Side-chain replacements in a nanobody modelled against thioredoxin

The target was thioredoxin from Lacticaseibacillus: MPQTVNTRTWQLTATQHKRVVLDLWAPWCGPCRMIAPMLETLEDELPVTVLRLNIDEDKTATDAFHVQSIPTLILFKDGKAFEKITGAYPKAQLEAHLRQSFQLEETRDDD

The starting nanobody, numbered sequentially rather than by an antibody scheme, was: QVQLVESGGGVVQPGRSLRLSCAASGSISSLALMGWYRQAPGKQRELVASITIYGGRTNYADSVKGRFTISRDNSKNTMYLQMNSLKPEDTAVYYCYAIKVDGGNVGTQRVYNYWGQGTQVTVSS

Modelled complex:
Amino acid sequence: MPQTVNTRTWQLTATQHKRVVLDLWAPWCGPCRMIAPMLETLEDELPVTVLRLNIDEDKTATDAFHVQSIPTLILFKDGKAFEKITGAYPKAQLEAHLRQSFQLEETRDDD
Amino acid sequence: QVQLVESGGGVVQPGRSLRLSCAASGSISSLALMGWYRQAPGKQRELVASITIYGGRTNYADSVKGRFTISRDNSKNTMYLQMNSLKPEDTAVYYCYAIKVDGGNVGTQRVYNYWGQGTQVTVSS
């Protein structure tokens, strides 16, 4: 289950896991609500940790990553942010991108 | 690219103060966040404090809150860490850190991380 973080904890928590997806969202954001179950499923399927940060309650992450629209995902590897993904995408497209960005070993079973 | 140079480290007694500086140079116009990490021998590098370039919002590790203050001088592109009431457990190499967000395409953008060489802070009686 994705972990909720806040202003005090998001930076520290992002450094405590090898691969992190930080989900920047807000309750008023329809597309954010659509991708939430997708991210929960992807956390179960991939060796990644999903963190959820409500931007109504925190402006430090939106400042730090120049976030202009949500949903936005920030990818961390070994405690270092390396990629910002803006927008909502189909699960298959997002999964493929996360596998590539995190350089996950592919057990190829399709073409 | 971006170069970060720390200064101000040293050896001090418990209860004393030090001020660290980090000067940023190079392609610094799109820096979004600067901060300090520290690493004690045998431990993982940990966040100490950060400050956003836009908005000036600060964040502190619980272990330093109330004792350390991060600030930035926009005119000099220099960030400071004022460390008061130093304790032996503050002994570590302190690294200046910065994030730059690439202006890439709409879907994805790269995030770049920059680190200084580190400056030693030793608090011992």

All structures and binding effects described here were predicted by computation, and none was measured experimentally.

Round one introduced L31R, S50M and V101T and was predicted to be neutral. In CDR3, T101 kept valine's contact with target F65, reached K84 and formed a backbone hydrogen bond with H66, against which R31 also packed. However, M50 only rested on target Q11 where serine had hydrogen-bonded, and binder D62 lost its salt bridge to target R8. Gains and losses may have cancelled, and the starting design remained the parent.

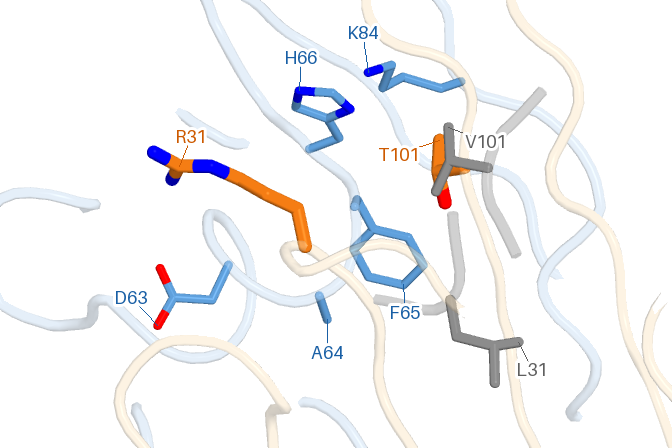
V101T and L31R near target F65, H66 and K84, with old side chains gray, new ones orange and target residues blue. Throughout, dashed lines are the polar contacts of just the one model drawn; the text counts only contacts that most of the models share.

With A32N, L33Q and Q109E in round two, the modelled interface improved. In CDR1, both new residues still touched target A64, and Q33 added a hydrogen bond to Q11 that leucine could not make. In CDR3, E109 preserved the backbone pairing with target K84 and turned a side-chain hydrogen bond into a salt bridge. Either polar gain could have contributed, and all three replacements passed into the new parent.

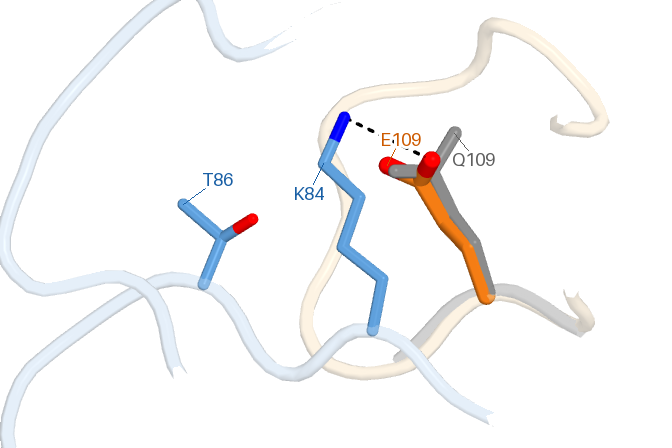
Q109E beside target K84 and T86.

Round three combined Y54G, N105G, G107T and N113M, and computed binding went down. T107 maintained the backbone bond to target T86, but M113 gave up asparagine's hydrogen bond to the backbone of target A81. The residues replaced at 54 and 105 had made little or no contact. No single cause could be assigned, and the parent was kept.

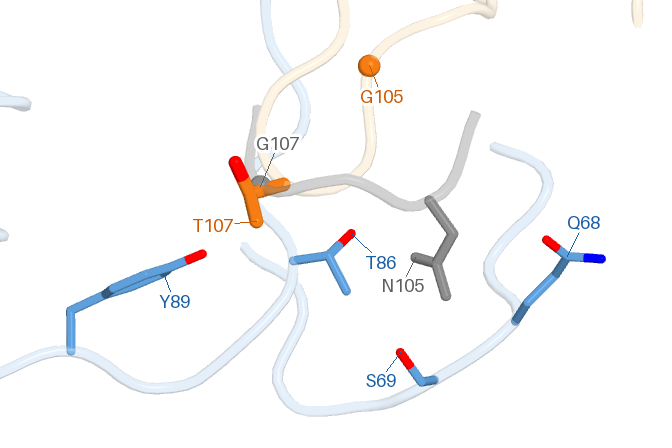
G107T and N105G with target Q68, S69, T86 and Y89.

The modelled interaction became much weaker in round four, with T52K, V101L and E109D. In the parent these positions had lain against target T60 and D63, F65, and K84, respectively. The variant could not be placed reliably on the target, so no new contacts could be read, and it was discarded.

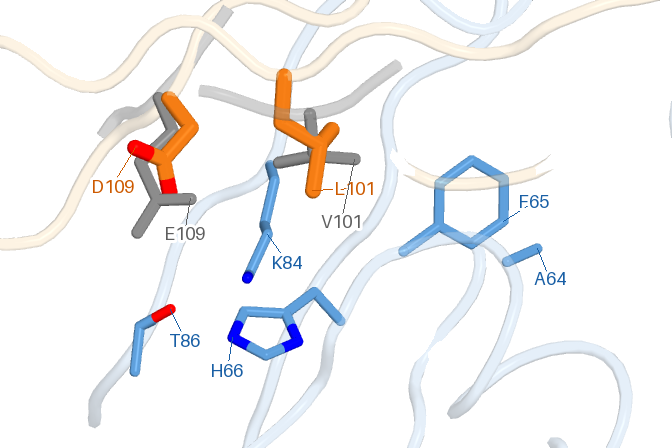
E109D and V101L with target F65, H66, K84 and T86.

Round five tested G107S alone, and it came out behind in the prediction. The backbone hydrogen bond to target T86 survived, so the contacts did not explain the decline. Glycine may allow a loop conformation that is less comfortable for residues with a side chain, and it was retained.

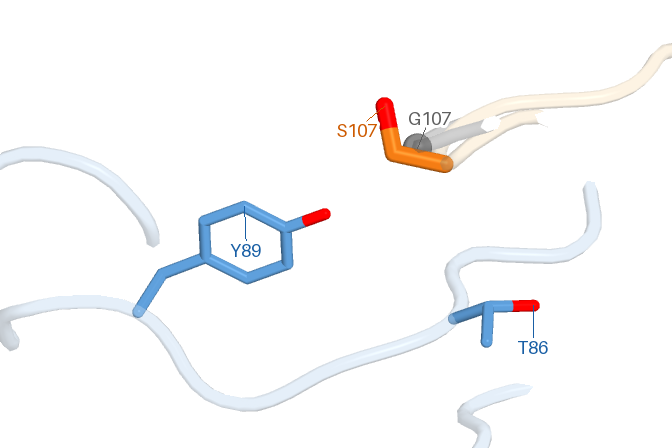
G107S next to target T86 and Y89.

G104Y, the sole replacement in round six, was predicted to be beneficial. Neither glycine nor tyrosine at this CDR3 position touched the target consistently. Its neighbour N105, however, gained hydrogen bonds to the backbone of target H66 and Q68 and packed against V67, suggesting that tyrosine acted by shaping the loop. This variant became the parent.

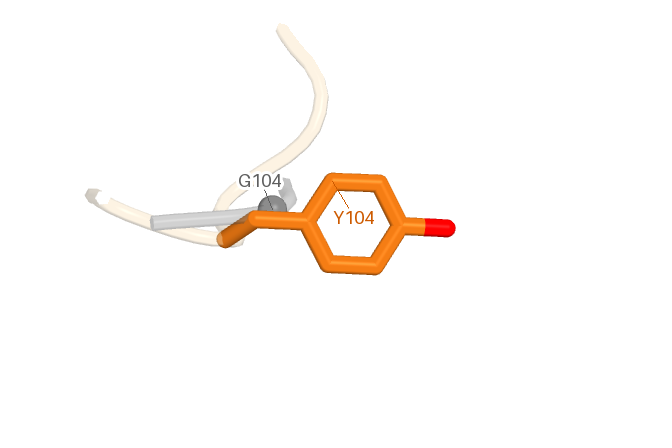
G104Y, with no target residue near enough to be drawn.

In round seven, N113M was made on its own, and the modelled interface deteriorated sharply. Methionine lay against target K80 and A81 but could not supply asparagine's hydrogen bond to the A81 backbone. Binder N32, T52 and N105 also lost packing contacts, although a few others appeared. In this parent the nonpolar contact apparently did not repay those losses, and N113 stayed.

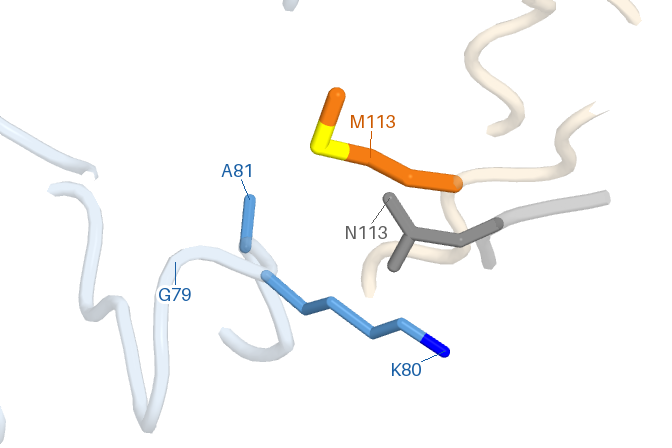
N113M beside target G79, K80 and A81.

Round eight brought S50G, R57K, G107Y and E109D, and computed binding fell steeply. K57 and D109 preserved the salt bridges to target D63 and K84, Y107 added contact with target Y89, and G50 lost only a marginal contact. Yet binder N105 lost the interactions it had gained in round six. A disturbed CDR3 conformation was therefore one possible explanation, and the parent was unchanged.

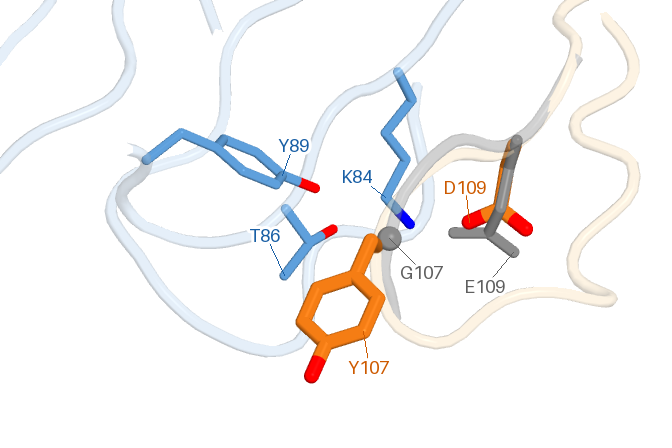
G107Y and E109D with target K84, T86 and Y89.

The round nine variant, carrying R57T, T108Y, E109D and R110I, came out far behind in the prediction. Y108 packed against target I85, Y89 and H97 and hydrogen-bonded to Q93, while position 110 remained peripheral. But uncharged T57 could not form a salt bridge with target D63, the shorter D109 lost the one with K84, and binder D62 lost the one with R8. These losses plausibly outweighed the added packing, and nothing was carried forward.

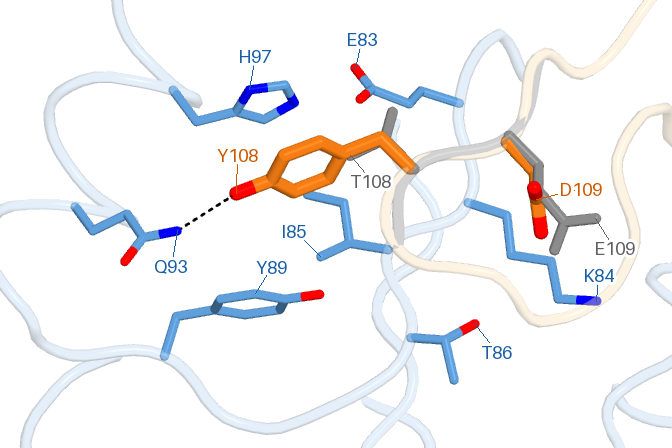
T108Y and E109D among target K84, I85, Y89, Q93 and H97.

G103N, N105K, G107P and N113R, made together in round ten, were predicted to be strongly deleterious. No dependable binding arrangement emerged. In the parent, N105, G107 and N113 had all hydrogen-bonded to the target backbone. Proline lacks an amide hydrogen and restricts the chain, so it may have disrupted the pairing with target T86, though its effect was not isolated. The set was dropped.

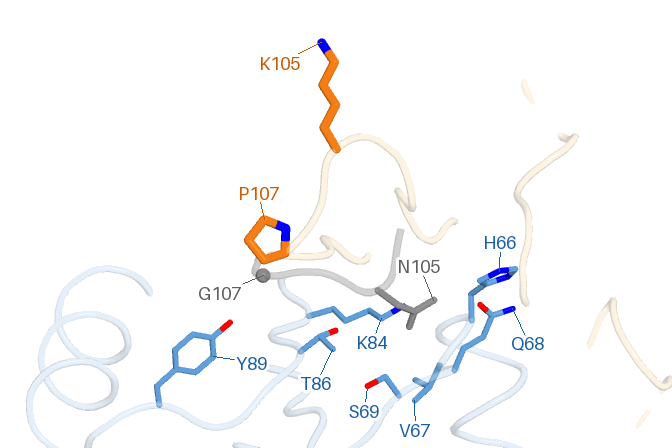
N105K and G107P, overlaid on the parent's pose, with target H66, Q68, K84 and T86.

Round eleven comprised N32D, R57P, G103K and T108S, and the modelled interaction weakened greatly. The position of the binder was again uncertain. R57P removed the charge that had paired with target D63, N32D placed a like charge near that aspartate, and T108S trimmed a residue that had touched target E83 and H97. Any of these could have mattered, and the parent stood.

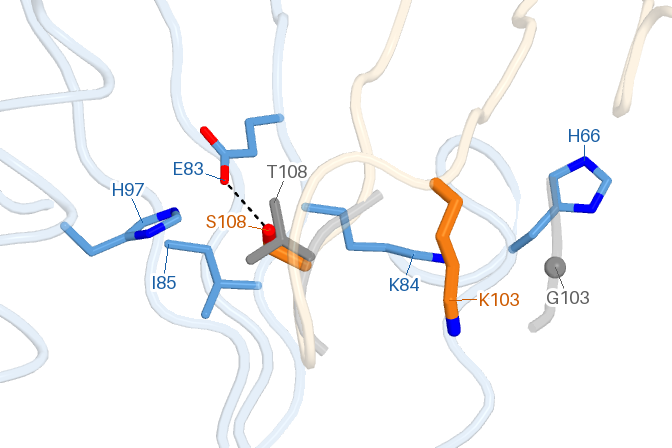
T108S and G103K with target H66, E83, I85 and H97.

In round twelve, G55N, V101L, T108L and N113M were combined, and computed binding went up. In CDR2, N55 hydrogen-bonded to target D63, which glycine had only grazed. L101 covered target H66 as well as F65, and L108 exchanged contact with E83 for I85, a natural partner for leucine, while keeping H97. Binder N32 gained hydrogen bonds to the backbone of target D63 and A64, although Q33 lost its bond to Q11. M113 made the same contacts as in round seven, so its cost was presumably offset or depended on context. All four entered the new parent.

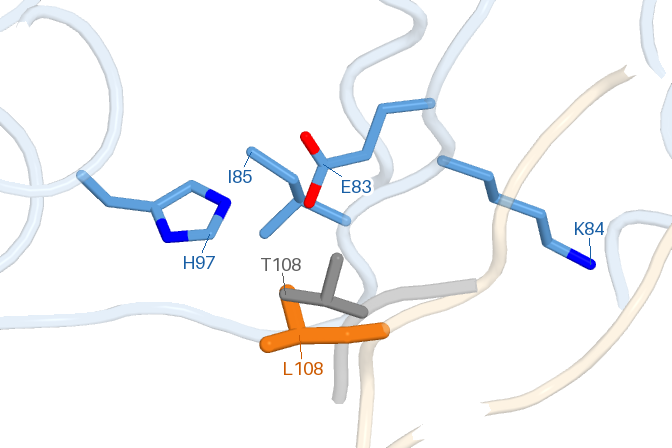
T108L with target E83, K84, I85 and H97.

With T52K, Y54T and E109W in round thirteen, the modelled interface deteriorated severely, and no credible complex was obtained. Tryptophan could not reproduce the salt bridge to target K84, and Y54T removed a ring that had rested on target H66. T52K had also accompanied the uncertain pose of round four, hinting that lysine fitted poorly despite the nearby target D63. The variant was set aside.

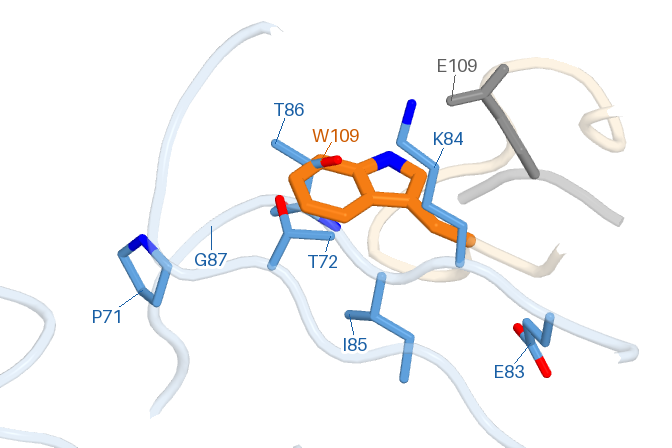
E109W, overlaid on the parent's pose, with target E83, K84, I85 and T86.

Round fourteen introduced Y54Q, V106L and Y112L, and computed binding dropped markedly. Q54 lost tyrosine's packing on target H66, and the two leucines lost faint contacts with target Y89 and A81. The missing ring at 54 was the clearest change, but effects on CDR3 shape could not be excluded. The parent was retained.

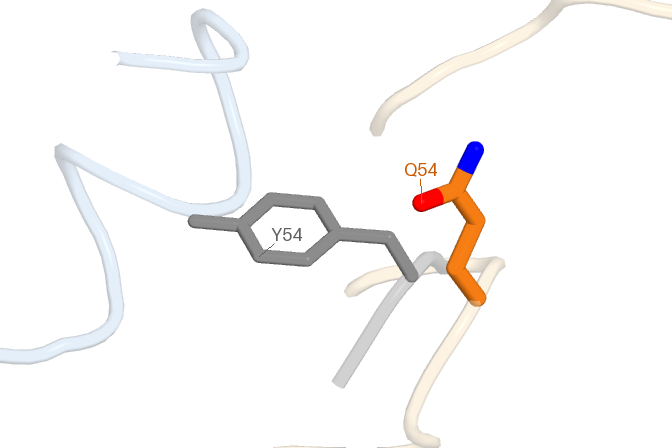
Y54Q, with the parent overlaid on the new pose and no target residue close enough to be drawn.

Q33V alone, in round fifteen, was predicted to be highly deleterious. Valine touched target A64 just as glutamine had, and the bond to Q11 was already absent from the parent, so the contacts left the result unexplained. Q33 was kept.

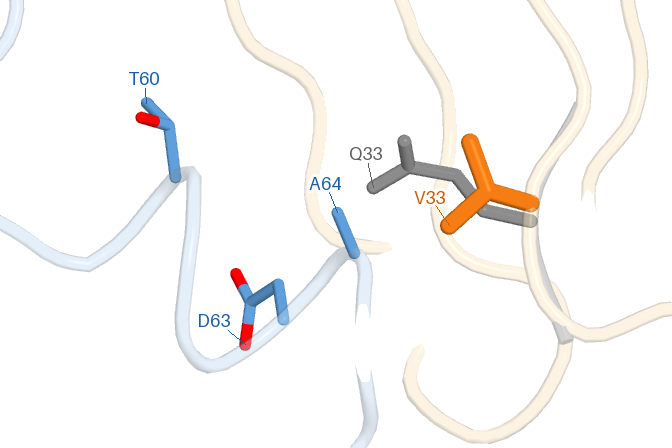
Q33V near target T60, D63 and A64.

Round sixteen combined N32S, L101F and R110K, which came out well behind in the prediction. The variant found no reliable placement and was not adopted. Serine may have been too short to bond to the backbone of target D63 and A64, or phenylalanine too bulky against target F65 and H66. R110 had made only slight contact.

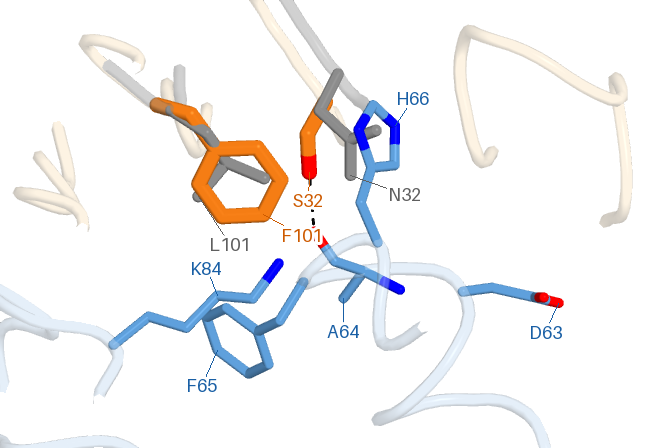
N32S and L101F with target D63, A64, F65 and H66.

The best design was that of round twelve, carrying A32N, L33Q, G55N, V101L, G104Y, T108L, Q109E and N113M. It had a confidently modelled interface and came out far ahead of the starting design in the prediction.

Its sequence was: QVQLVESGGGVVQPGRSLRLSCAASGSISSLNQMGWYRQAPGKQRELVASITIYNGRTNYADSVKGRFTISRDNSKNTMYLQMNSLKPEDTAVYYCYAIKLDGYNVGLERVYMYWGQGTQVTVSS

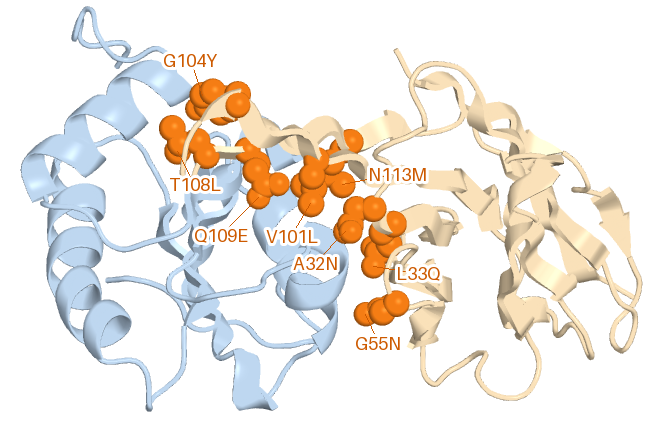
The whole final complex, with the target pale blue, the binder pale orange and side chains that differ from the start as orange spheres.

Overall, the predictions favored a binder whose CDR3 paired with the target strand, through backbone bonds from G107, E109 and V111 to target T86, K84 and F82. They favored glutamate at 109 opposite the lysine, and aliphatic side chains at 99, 101, 108 and 111 over target F65, H66, I85 and H97. Around target D63 and A64 the preferred binder residues were polar, with asparagine at 32 and 55, glutamine at 33, threonine at 52 and arginine at 57 for the salt bridge. Tyrosine was favored at 54, against target H66, and at 104, where it hydrogen-bonded to target E83 in the final model. Most of these preferences came from grouped replacements or unchanged residues and remained inferences.

The predictions argued against replacing G107, placing valine at 33, or introducing methionine at 113 without accompanying changes. Less directly, they disfavored lysine at 52, aspartate or tryptophan at 109, and the loss of either the arginine at 57 or the aromatic ring at 54.